Target, a pyridine nucleotide-disulfide oxidoreductase from bacteria (possibly one domain of it): MIENIVPESALVNEKLKEELISFFHKLEEEIILKAVIDMEKEKGRELAGFLAVIATLNKKIHFEAYSEKERECVPELDATYLPVVGMYKDGKYAGVAFHGVPGGQEINSFVLAMYNLAGPGQEISCQTIKEIQKLKKTNIKICVSLSCHYCPKVVTACQRIAILNNEIEGEMLDASLYEELISKFKIERVPLMIINDQDVYAGSKTMEEIIEIIKNSEKNNETYTHCTK
Starting binder, a nanobody numbered straight through from its first residue: DVQLQASGGGSVQAGGSLRLSCVASQNISNFFGVGWYRQVPGSQRERVALITIFNADFAGSVEGRFTISRDNAKNSIYLQMNNLKPEDSAVYYCRAETTRDYWGQGTQVTVSS

Backbone model:
Amino acid sequence: MIENIVPESALVNEKLKEELISFFHKLEEEIILKAVIDMEKEKGRELAGFLAVIATLNKKIHFEAYSEKERECVPELDATYLPVVGMYKDGKYAGVAFHGVPGGQEINSFVLAMYNLAGPGQEISCQTIKEIQKLKKTNIKICVSLSCHYCPKVVTACQRIAILNNEIEGEMLDASLYEELISKFKIERVPLMIINDQDVYAGSKTMEEIIEIIKNSEKNNETYTHCTK
Amino acid sequence: DVQLQASGGGSVQAGGSLRLSCVASQNISNFFGVGWYRQVPGSQRERVALITIFNADFAGSVEGRFTISRDNAKNSIYLQMNNLKPEDSAVYYCRAETTRDYWGQGTQVTVSS
């Protein structure tokens, strides 16, 4: 593990720090933020400092930083897109990950993910929970811009689904950092969901719309097993 | 299910002010976002203002003139509209973003020149 990370971040000024401390009082369970970080890269150092600050704001928040050489210690995290942080509760990966530094509008997504994982969580009907729990294994990458006002809604919805079903993974990716991803999926606008590294859905979505997209992906995937890819 | 009741619309001269209120039937403190949209006949609803936990966002046409706030104890959101212009005339809708989008009934704002 990387040790002695200085808890300093330009993203967390004193006003935001006070708001986060107040909000984190709502946390009820312990959470571990596990990151794969290259400290020789600026974005790696930025994420490390940010997470170290966040971990100082409440005793229930723990931070573990791993070098790229140590990526096998956190095999659940996709280290193709560094830096990355995932959320863990009770020793288990929650299917919640952030690639890049979740600043700007994405601070809302990051904080809400912790609240949904380790706090009371946002209100949700029992019927919606039952629908979520029936969903089959799905990976969702959500490409964002940190200035995008609609992006946190989609990130949060996908990650709430992942928290409620361990077969689902919701990964936020800062599109500005990963040129290969931009080229491969021709990312021209955000938010953009990529389902199982194949199907692309652009624009703002509600959780109910995302559930239907996942269901249709399962149905198409079953039918499409006769048609490849 | 979330029910939203919008109020505070009316008629005002250009340069005047109005304050819109929206009361939610449920606790809004943990909603992803709450905000205001507006619509003129023949057009789609456009976003006016959105407030999340840490951020507020405004349409460019209203930035600097409108403010948004919430009172979690009253399950209410407010849109303070200052320096109103005739082009601000519309039906204003409040919106709550939860697992789905919930909309209030609209309140008419009319700004005369």
């Amino acid at each position: 593990m990387i040790e002695n990370i200085v808890p300093e971040s330009a993203l967390v000024n004193e006003k935001l720090k006070e708001e986060l401390i107040s909000f984190f009082h709502k946390l009820e369970e312990e959470i571990i933020l596990k990151a794969v970080i290259d400290m020789e890269k600026e974005k790696g150092r930025e994420l490390a400092g940010f997470l170290a600050v966040i971990a100082t704001l409440n005793k229930k928040i723990h931070f573990e930083a791993y070098s790229e050489k140590e990526r096998e210690c956190v095999p659940e995290l996709d280290a193709t897109y560094l830096p990355v942080v995932g959320m863990y509760k009770d020793g288990k990966y929650a299917g919640v990950a952030f690639h890049g530094v979740p600043g700007g509008q994405e601070i809302n997504s990051f904080v809400l993910a912790m609240y949904n994982l380790a706090g009371p969580g946002q209100e949700i009907s029992c019927q919606t929970i039952k629908e979520i729990q029936k969903l089959k294994k799905t990976n969702i990458k959500i490409c964002v811009s940190l200035s995008c006002h609609y992006c946190p809604k989609v990130v949060t919805a996908c990650q709430r689904i992942a928290i409620l079903n361990n077969e689902i993974e919701g990964e936020m990716l800062d599109a500005s950092l990963y040129e290969e991803l931009i080229s491969k999926f021709k990312i021209e606008r955000v938010p953009l969901m990529i389902i199982n590294d194949q199907d692309v859905y652009a624009g703002s979505k509600t959780m109910e719309e995302i559930i239907e997209i996942i269901k249709n992906s399962e149905k198409n995937n079953e039918t499409y097993t006769h048609c490849t890819k | 299910d979330v029910q939203l009741q919008a109020s505070g619309g009316g008629s005002v001269q250009a340069g005047g002010s109005l304050r819109l209120s929206c009361v939610a039937s449920q606790n809004i403190s943990n909603f992803f976002g709450v905000g205001w949209y507006r619509q003129v006949p023949g057009s789609q609803r456009e976003r006016v203002a959105l407030i999340t936990i840490f951020n507020a966002d405004f349409a460019g046409s209203v930035e600097g003139r409108f403010t948004i706030s919430r009172d979690n104890a009253k399950n209410s959101i407010y849109l303070q509209m200052n320096n109103l212009k005739p082009e601000d005339s519309a039906v204003y809708y409040c919106r709550a973003e939860t697992t789905r989008d919930y909309w209030g009934q609209g309140t008419q704002v009319t700004v005369s020149s």
The structures and binding effects described here are all computed estimates, and only experiments could confirm them.

What happens if the starting design, our first template, takes four edits at once: T52→S and N55→V in CDR2, E97→G and R100→K in CDR3? In the template, T52 and N55 each hydrogen-bond to the target's N108, E97 just grazes K153, and R100 lies against E208. The variant comes out behind in the prediction, so the template stays. Its interface is not modelled with confidence, so no new contacts can be read. One likely cost is at position 55, where valine cannot replace asparagine's side-chain hydrogen bond, but the four edits are not separated.

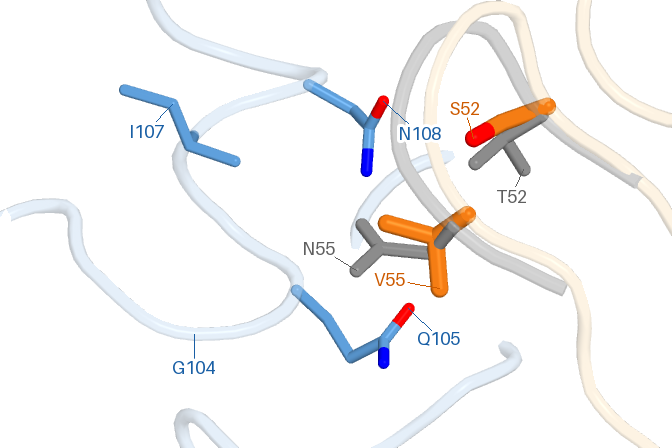
Close-up of N55→V and T52→S laid onto the template's pose, with old side chains gray, new ones orange, and the target's G104, Q105, I107 and N108 blue. These views use one predicted model apiece and draw its polar contacts as dashes; the discussion ignores those that don't recur across predictions.

Can the rim of the site take D57→E in CDR2 together with R100→Y in CDR3? D57 hydrogen-bonds to the target's H149 and rests against it, while R100 lies along E208. This variant is predicted to bind worse, and the template is kept. Again the model gives no trustworthy interface. Glutamate keeps the negative charge at 57, whereas tyrosine gives up the positive charge facing E208, which may be part of the loss.

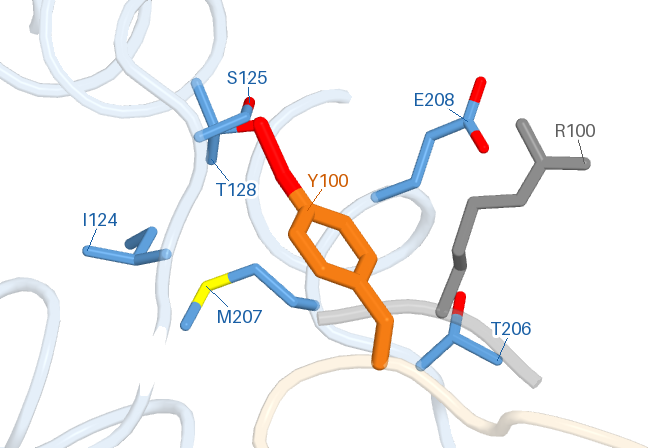
Close-up of R100→Y, with the target's I124, S125, T128, T206, M207 and E208.

How much does the greasy part of CDR2 matter? Try L50→T with F54→L. L50 only brushes the target's H149, but F54 sits among L16, E19, L20, N108 and V111, and its backbone hydrogen-bonds to N108. By the score the variant is inferior, and the template does not change. The pose is too uncertain to compare contacts. Leucine is still hydrophobic but smaller than phenylalanine and not aromatic, so it probably fills this pocket less well; L50→T may also contribute.

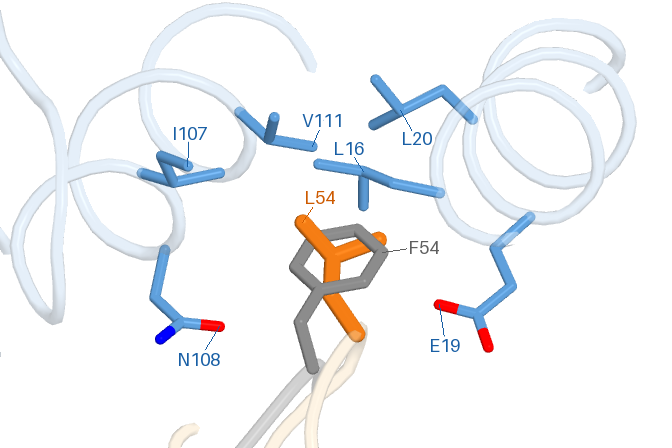
Close-up of F54→L, with the target's L16, E19, L20, I107, N108 and V111.

Now consider S29→L in CDR1 and T99→E in CDR3. S29 has no steady contact with the target. T99 packs against I124 and M207 and shares a backbone-to-backbone hydrogen bond with M207. Predicted affinity increases, and this variant becomes the template. L29 now packs on F23 and K26, and its backbone hydrogen-bonds to Q122. E99 hydrogen-bonds to the side chains of S125 and T128 and to the backbone of S125, though it also sits near the like-charged E208. Nearby, N30 trades its packing on Y115 for contacts with E123. A greasy side chain at 29 and a polar, hydrogen-bonding one at 99 both seem to suit their surroundings, but the gain belongs to the pair.

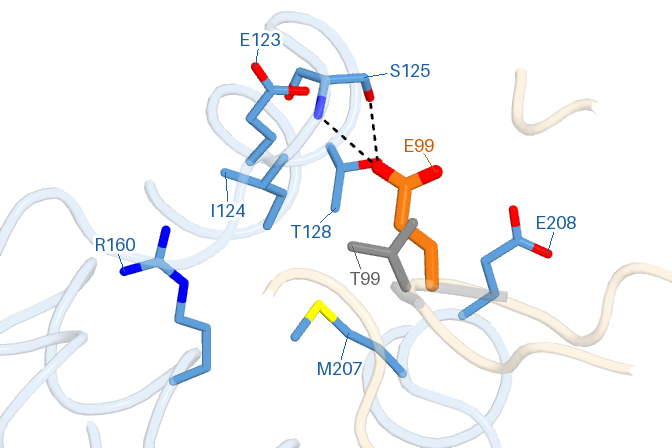
Close-up of T99→E, with the target's E123, I124, S125, T128, R160, M207 and E208.

Would CDR1 work as well with L29→N and F32→M? In the new template, L29 covers the target's F23 and K26, and F32 packs on P152 and K153. The variant scores below the template, which is retained. N29 merely skims K26 and Q122, while M32 reaches K153, T156 and A157. R100 even gains a salt bridge with E208, yet that does not rescue the score. The likeliest reason is the loss of hydrophobic contact at 29, although F32→M also removes an aromatic ring.

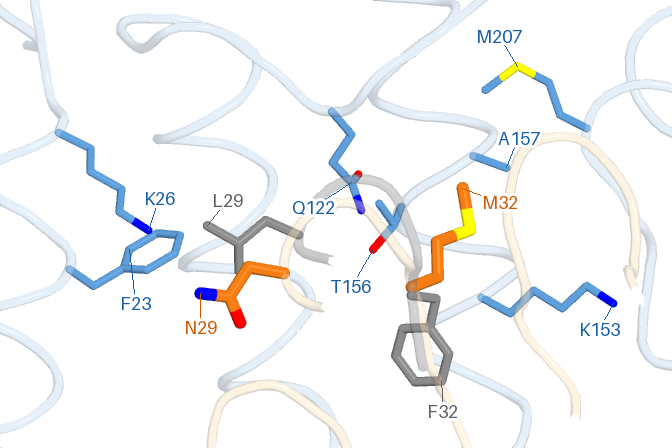
Close-up of F32→M and L29→N, with the target's F23, K26, Q122, K153, T156, A157 and M207.

What if CDR2 carries charges, through T52→D and N55→K? Both template residues hydrogen-bond to the target's N108, and N55 also packs on Q105. The variant comes out far behind in the prediction, leaving the template in place. No reliable interface is modelled. A plausible reading is that N108 and Q105, both uncharged, offer little to repay burying an aspartate and a lysine; which edit hurts more is unknown.

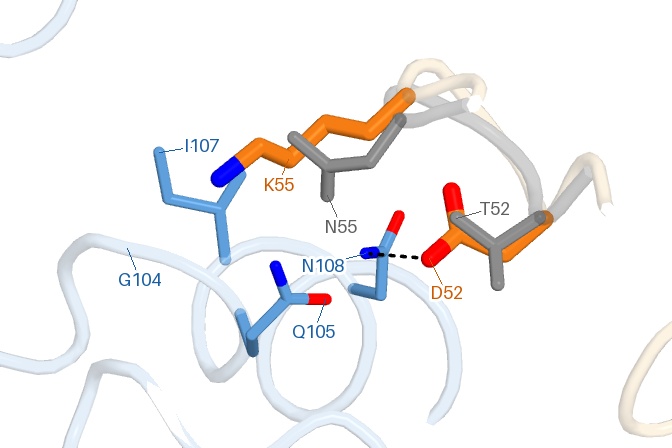
Close-up of N55→K and T52→D, with the target's G104, Q105, I107 and N108.

Can four contact residues change together: F32→H, D57→G, R100→Y and D101→E? F32 packs on the target's P152 and K153, D57 bonds to H149, R100 lies against E208, and D101 forms a salt bridge with K153. The result is predicted to bind worse than the template, which carries on. The contacts cannot be read with confidence. D101→E preserves its charge, so the less hydrophobic histidine at 32 and the uncharged tyrosine at 100 are likelier suspects, but nothing here isolates them.

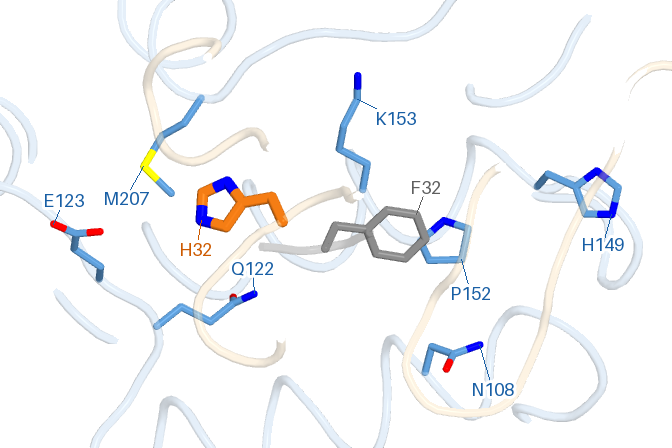
Close-up of F32→H, with the target's N108, Q122, E123, H149, P152, K153 and M207.

Is a greasy residue welcome at the rim, as in D57→I, here paired with R100→K? The aspartate hydrogen-bonds to the target's H149, and the arginine packs on E208. This variant is inferior by the score, and the template stands. With no dependable pose, the cause remains open. Since lysine keeps the positive charge at 100, isoleucine beside the polar H149 may be the poorer match.

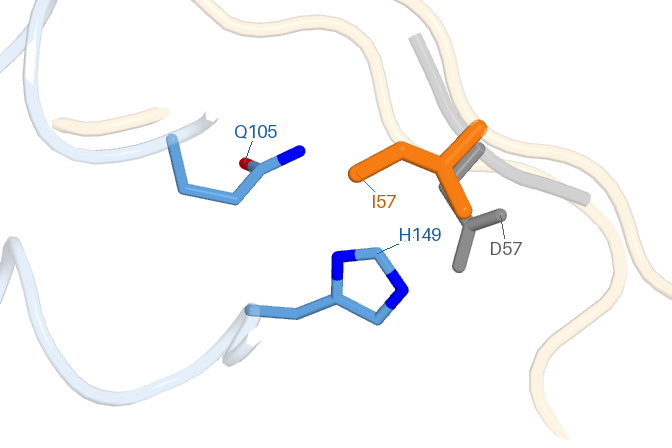
Close-up of D57→I, with the target's Q105 and H149.

What do two leucines do in the middle of CDR2, through T52→L and I53→L? T52 hydrogen-bonds to the target's N108; I53 packs on F23 and L112, and its backbone bonds to N108. Predicted affinity increases by a large margin, making this the new template. L52 packs on N108 in place of the hydrogen bond, and L53 keeps its contacts and adds V111. Elsewhere, F32 now reaches R160 and M207, L50 meets Y150, and E99 no longer crowds E208. Extra hydrophobic surface at 52 probably helps, as I53→L is the milder change, but the two were not tested apart.

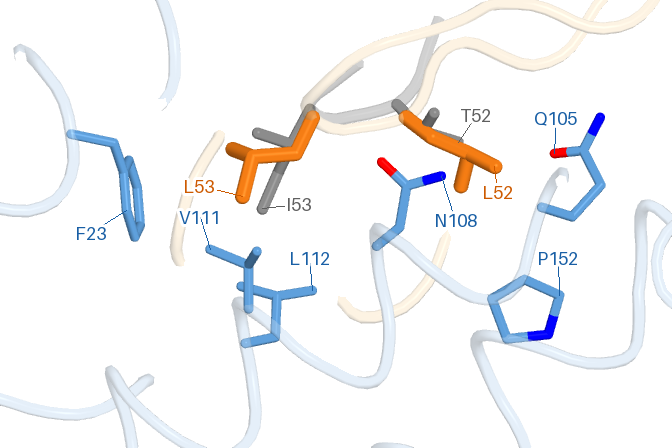
Close-up of I53→L and T52→L, with the target's F23, Q105, N108, V111, L112 and P152.

Do small adjustments matter, such as I28→L and V34→M in CDR1 with E97→D and T98→G in CDR3? Neither I28 nor V34 steadily touches the target. E97 packs on K153 and T206 and forms a salt bridge with K153, while T98 barely meets M207. The variant scores above the template and replaces it. D97 keeps the salt bridge but loses T206, G98 still hardly touches M207, and residues 28 and 34 remain out of contact. D101 regains its own salt bridge with K153, and F32 adds A157. These modest shifts do not clearly explain the gain, which may partly come from effects within the binder.

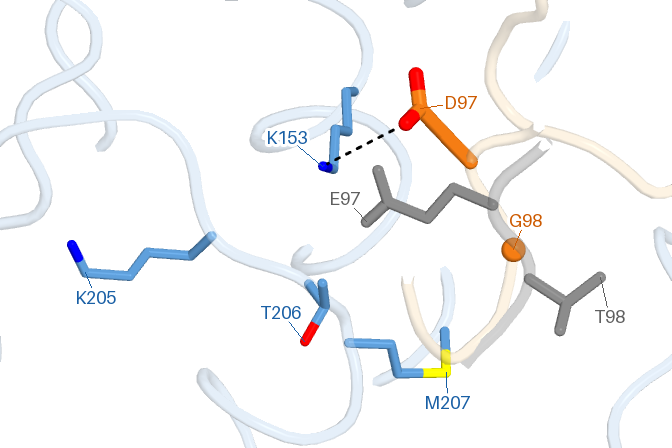
Close-up of E97→D and T98→G, with the target's K153, K205, T206 and M207.

How does the site respond to F32→W, L52→D, F54→M and N55→G together? F32 packs on the target's Q122, K153, T156, A157 and M207; L52 on N108 and P152; F54 fills its pocket around L16, L20 and V111; N55 bonds to N108. The variant is predicted to bind far worse, so the template remains. The whole pose shifts: W32 moves to L112, P152 and K153, D52 scarcely touches Q105 and N108, M54 keeps only G104 and I107, and G55 contacts nothing steadily. A new salt bridge from R70 to E19 does not make up for this. Losing hydrophobic contact at 52 and 54 is a likely cause, though the blame is shared.

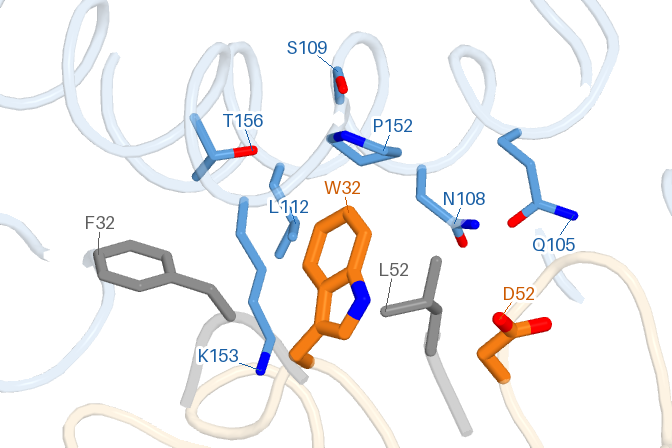
Close-up of F32→W and L52→D, with the target's Q105, N108, S109, L112, P152, K153 and T156.

Could other side chains serve at the same hot positions: F32→Y, F54→V, E99→F and R100→H? Beyond the packing of the two phenylalanines, E99 hydrogen-bonds to the target's S125 and T128, and R100 forms a salt bridge with E208. By the score this variant is far inferior, and the template is unchanged. Y32 keeps only P152 and K153, and V54 only L16, I107 and the backbone bond to N108. F99 swaps its side-chain hydrogen bonds for packing on Q122, A157, R160 and M207, while H100 still bonds to E208. The smaller valine probably leaves the 54 pocket underfilled, but four edits share the result.

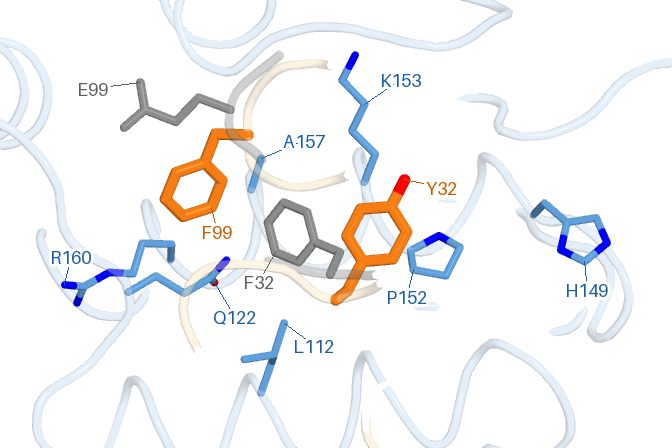
Close-up of E99→F and F32→Y, with the old binder laid onto the new pose and the target's L112, Q122, H149, P152, K153, A157 and R160.

Is the contact with H149 essential? A56→S and D57→G test that corner of CDR2. A56 has no steady contact, while D57 both bonds to and packs on the target's H149. The variant scores about level with the template, which is kept. S56 and G57 each make only glancing contact with H149. The aspartate's hydrogen bond may therefore add little, unless the serine offsets its loss.

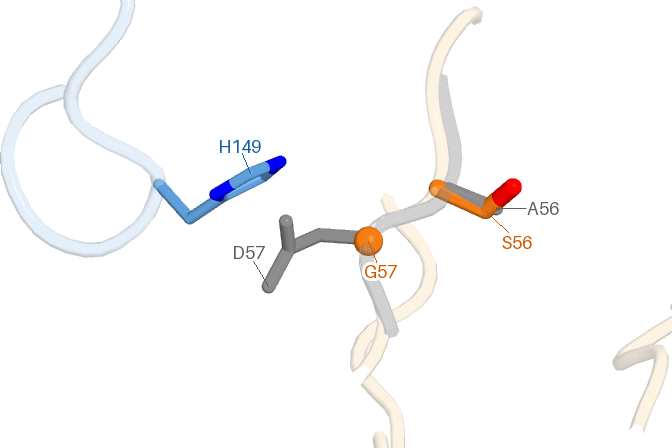
Close-up of D57→G and A56→S, with the target's H149.

What follows from L50→F and D97→M? L50 packs on the target's Y150, and D97 pairs with K153 in a salt bridge. The prediction puts this variant far behind, and the template holds. F50 finds no steady contact, and M97 still packs on K153 but without the charge pairing. Losing a negative charge opposite lysine is a plausible cost, as is the lost contact at 50.

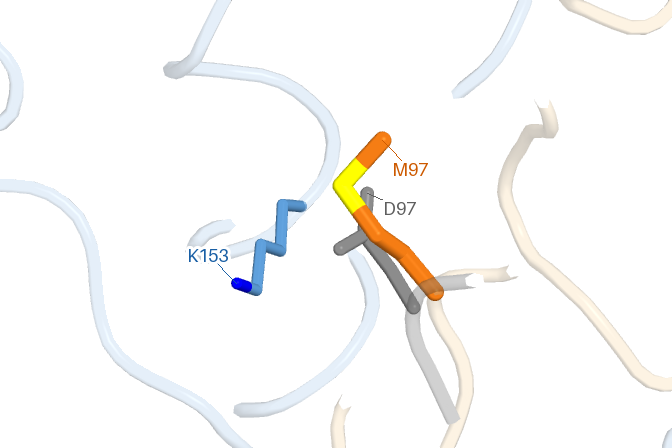
Close-up of D97→M, with the target's K153.

Can polar side chains replace the two key phenylalanines, through F32→D and F54→H? F32 spans the target's Q122, K153, T156, A157 and M207, and F54 sits among L16, E19, L20, I107, N108 and V111. Predicted affinity decreases sharply, and the template stays. D32 hydrogen-bonds to Q122 and touches T156; H54 bonds to E19 but keeps packing only on L16. The new hydrogen bonds probably cannot repay so much lost hydrophobic contact.

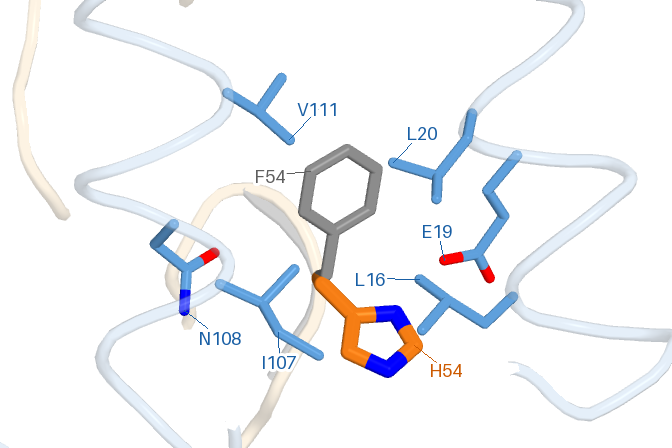
Close-up of F54→H, with the target's L16, E19, L20, I107, N108 and V111.

The best design overall is therefore the template that carries S29→L, T99→E, T52→L, I53→L, I28→L, V34→M, E97→D and T98→G, and it is predicted to bind far better than the starting design.
Best design: DVQLQASGGGSVQAGGSLRLSCVASQNLLNFFGMGWYRQVPGSQRERVALILLFNADFAGSVEGRFTISRDNAKNSIYLQMNNLKPEDSAVYYCRADGERDYWGQGTQVTVSS

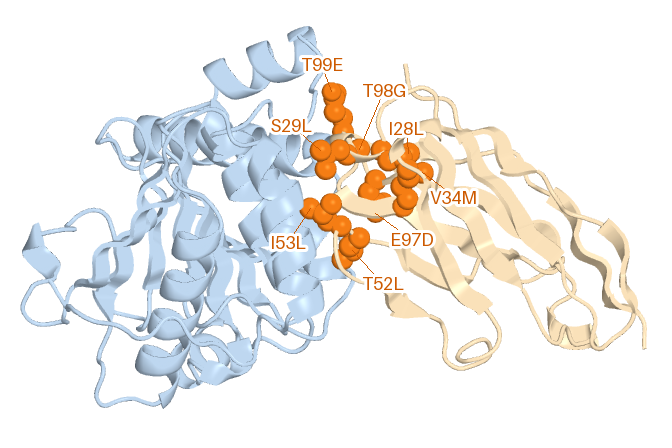
The whole complex, with the target pale blue, the binder pale orange, and the side chains that differ from the starting design shown as orange spheres.

What, then, does this target want from a binder? The predictions favor a hydrophobic centre. Position 54 calls for phenylalanine, in the pocket lined by the target's L16, L20 and V111: leucine, methionine, valine and histidine all appear in losing variants. Phenylalanine is also the best choice seen at 32, where methionine, histidine, tryptophan, tyrosine and aspartate fare no better, though always alongside other edits. Leucines suit 29, 52 and 53, and leucine at 50 outlasts threonine and phenylalanine.

Around that centre, polar residues need matching partners. Asparagine at 55 suits N108, glutamate at 99 suits S125 and T128, and acids at 97 and 101 suit the positive charge of K153. Arginine at 100 faces E208, and none of its replacements appears in a winning variant. Position 57 looks more forgiving, since glycine there, with serine at 56, costs nothing visible.

What to avoid is charge at 52, small or polar side chains at 54, and loss of the acid at 97. Most of these edits were tried in company, so each lesson is a well-founded guess to test one edit at a time.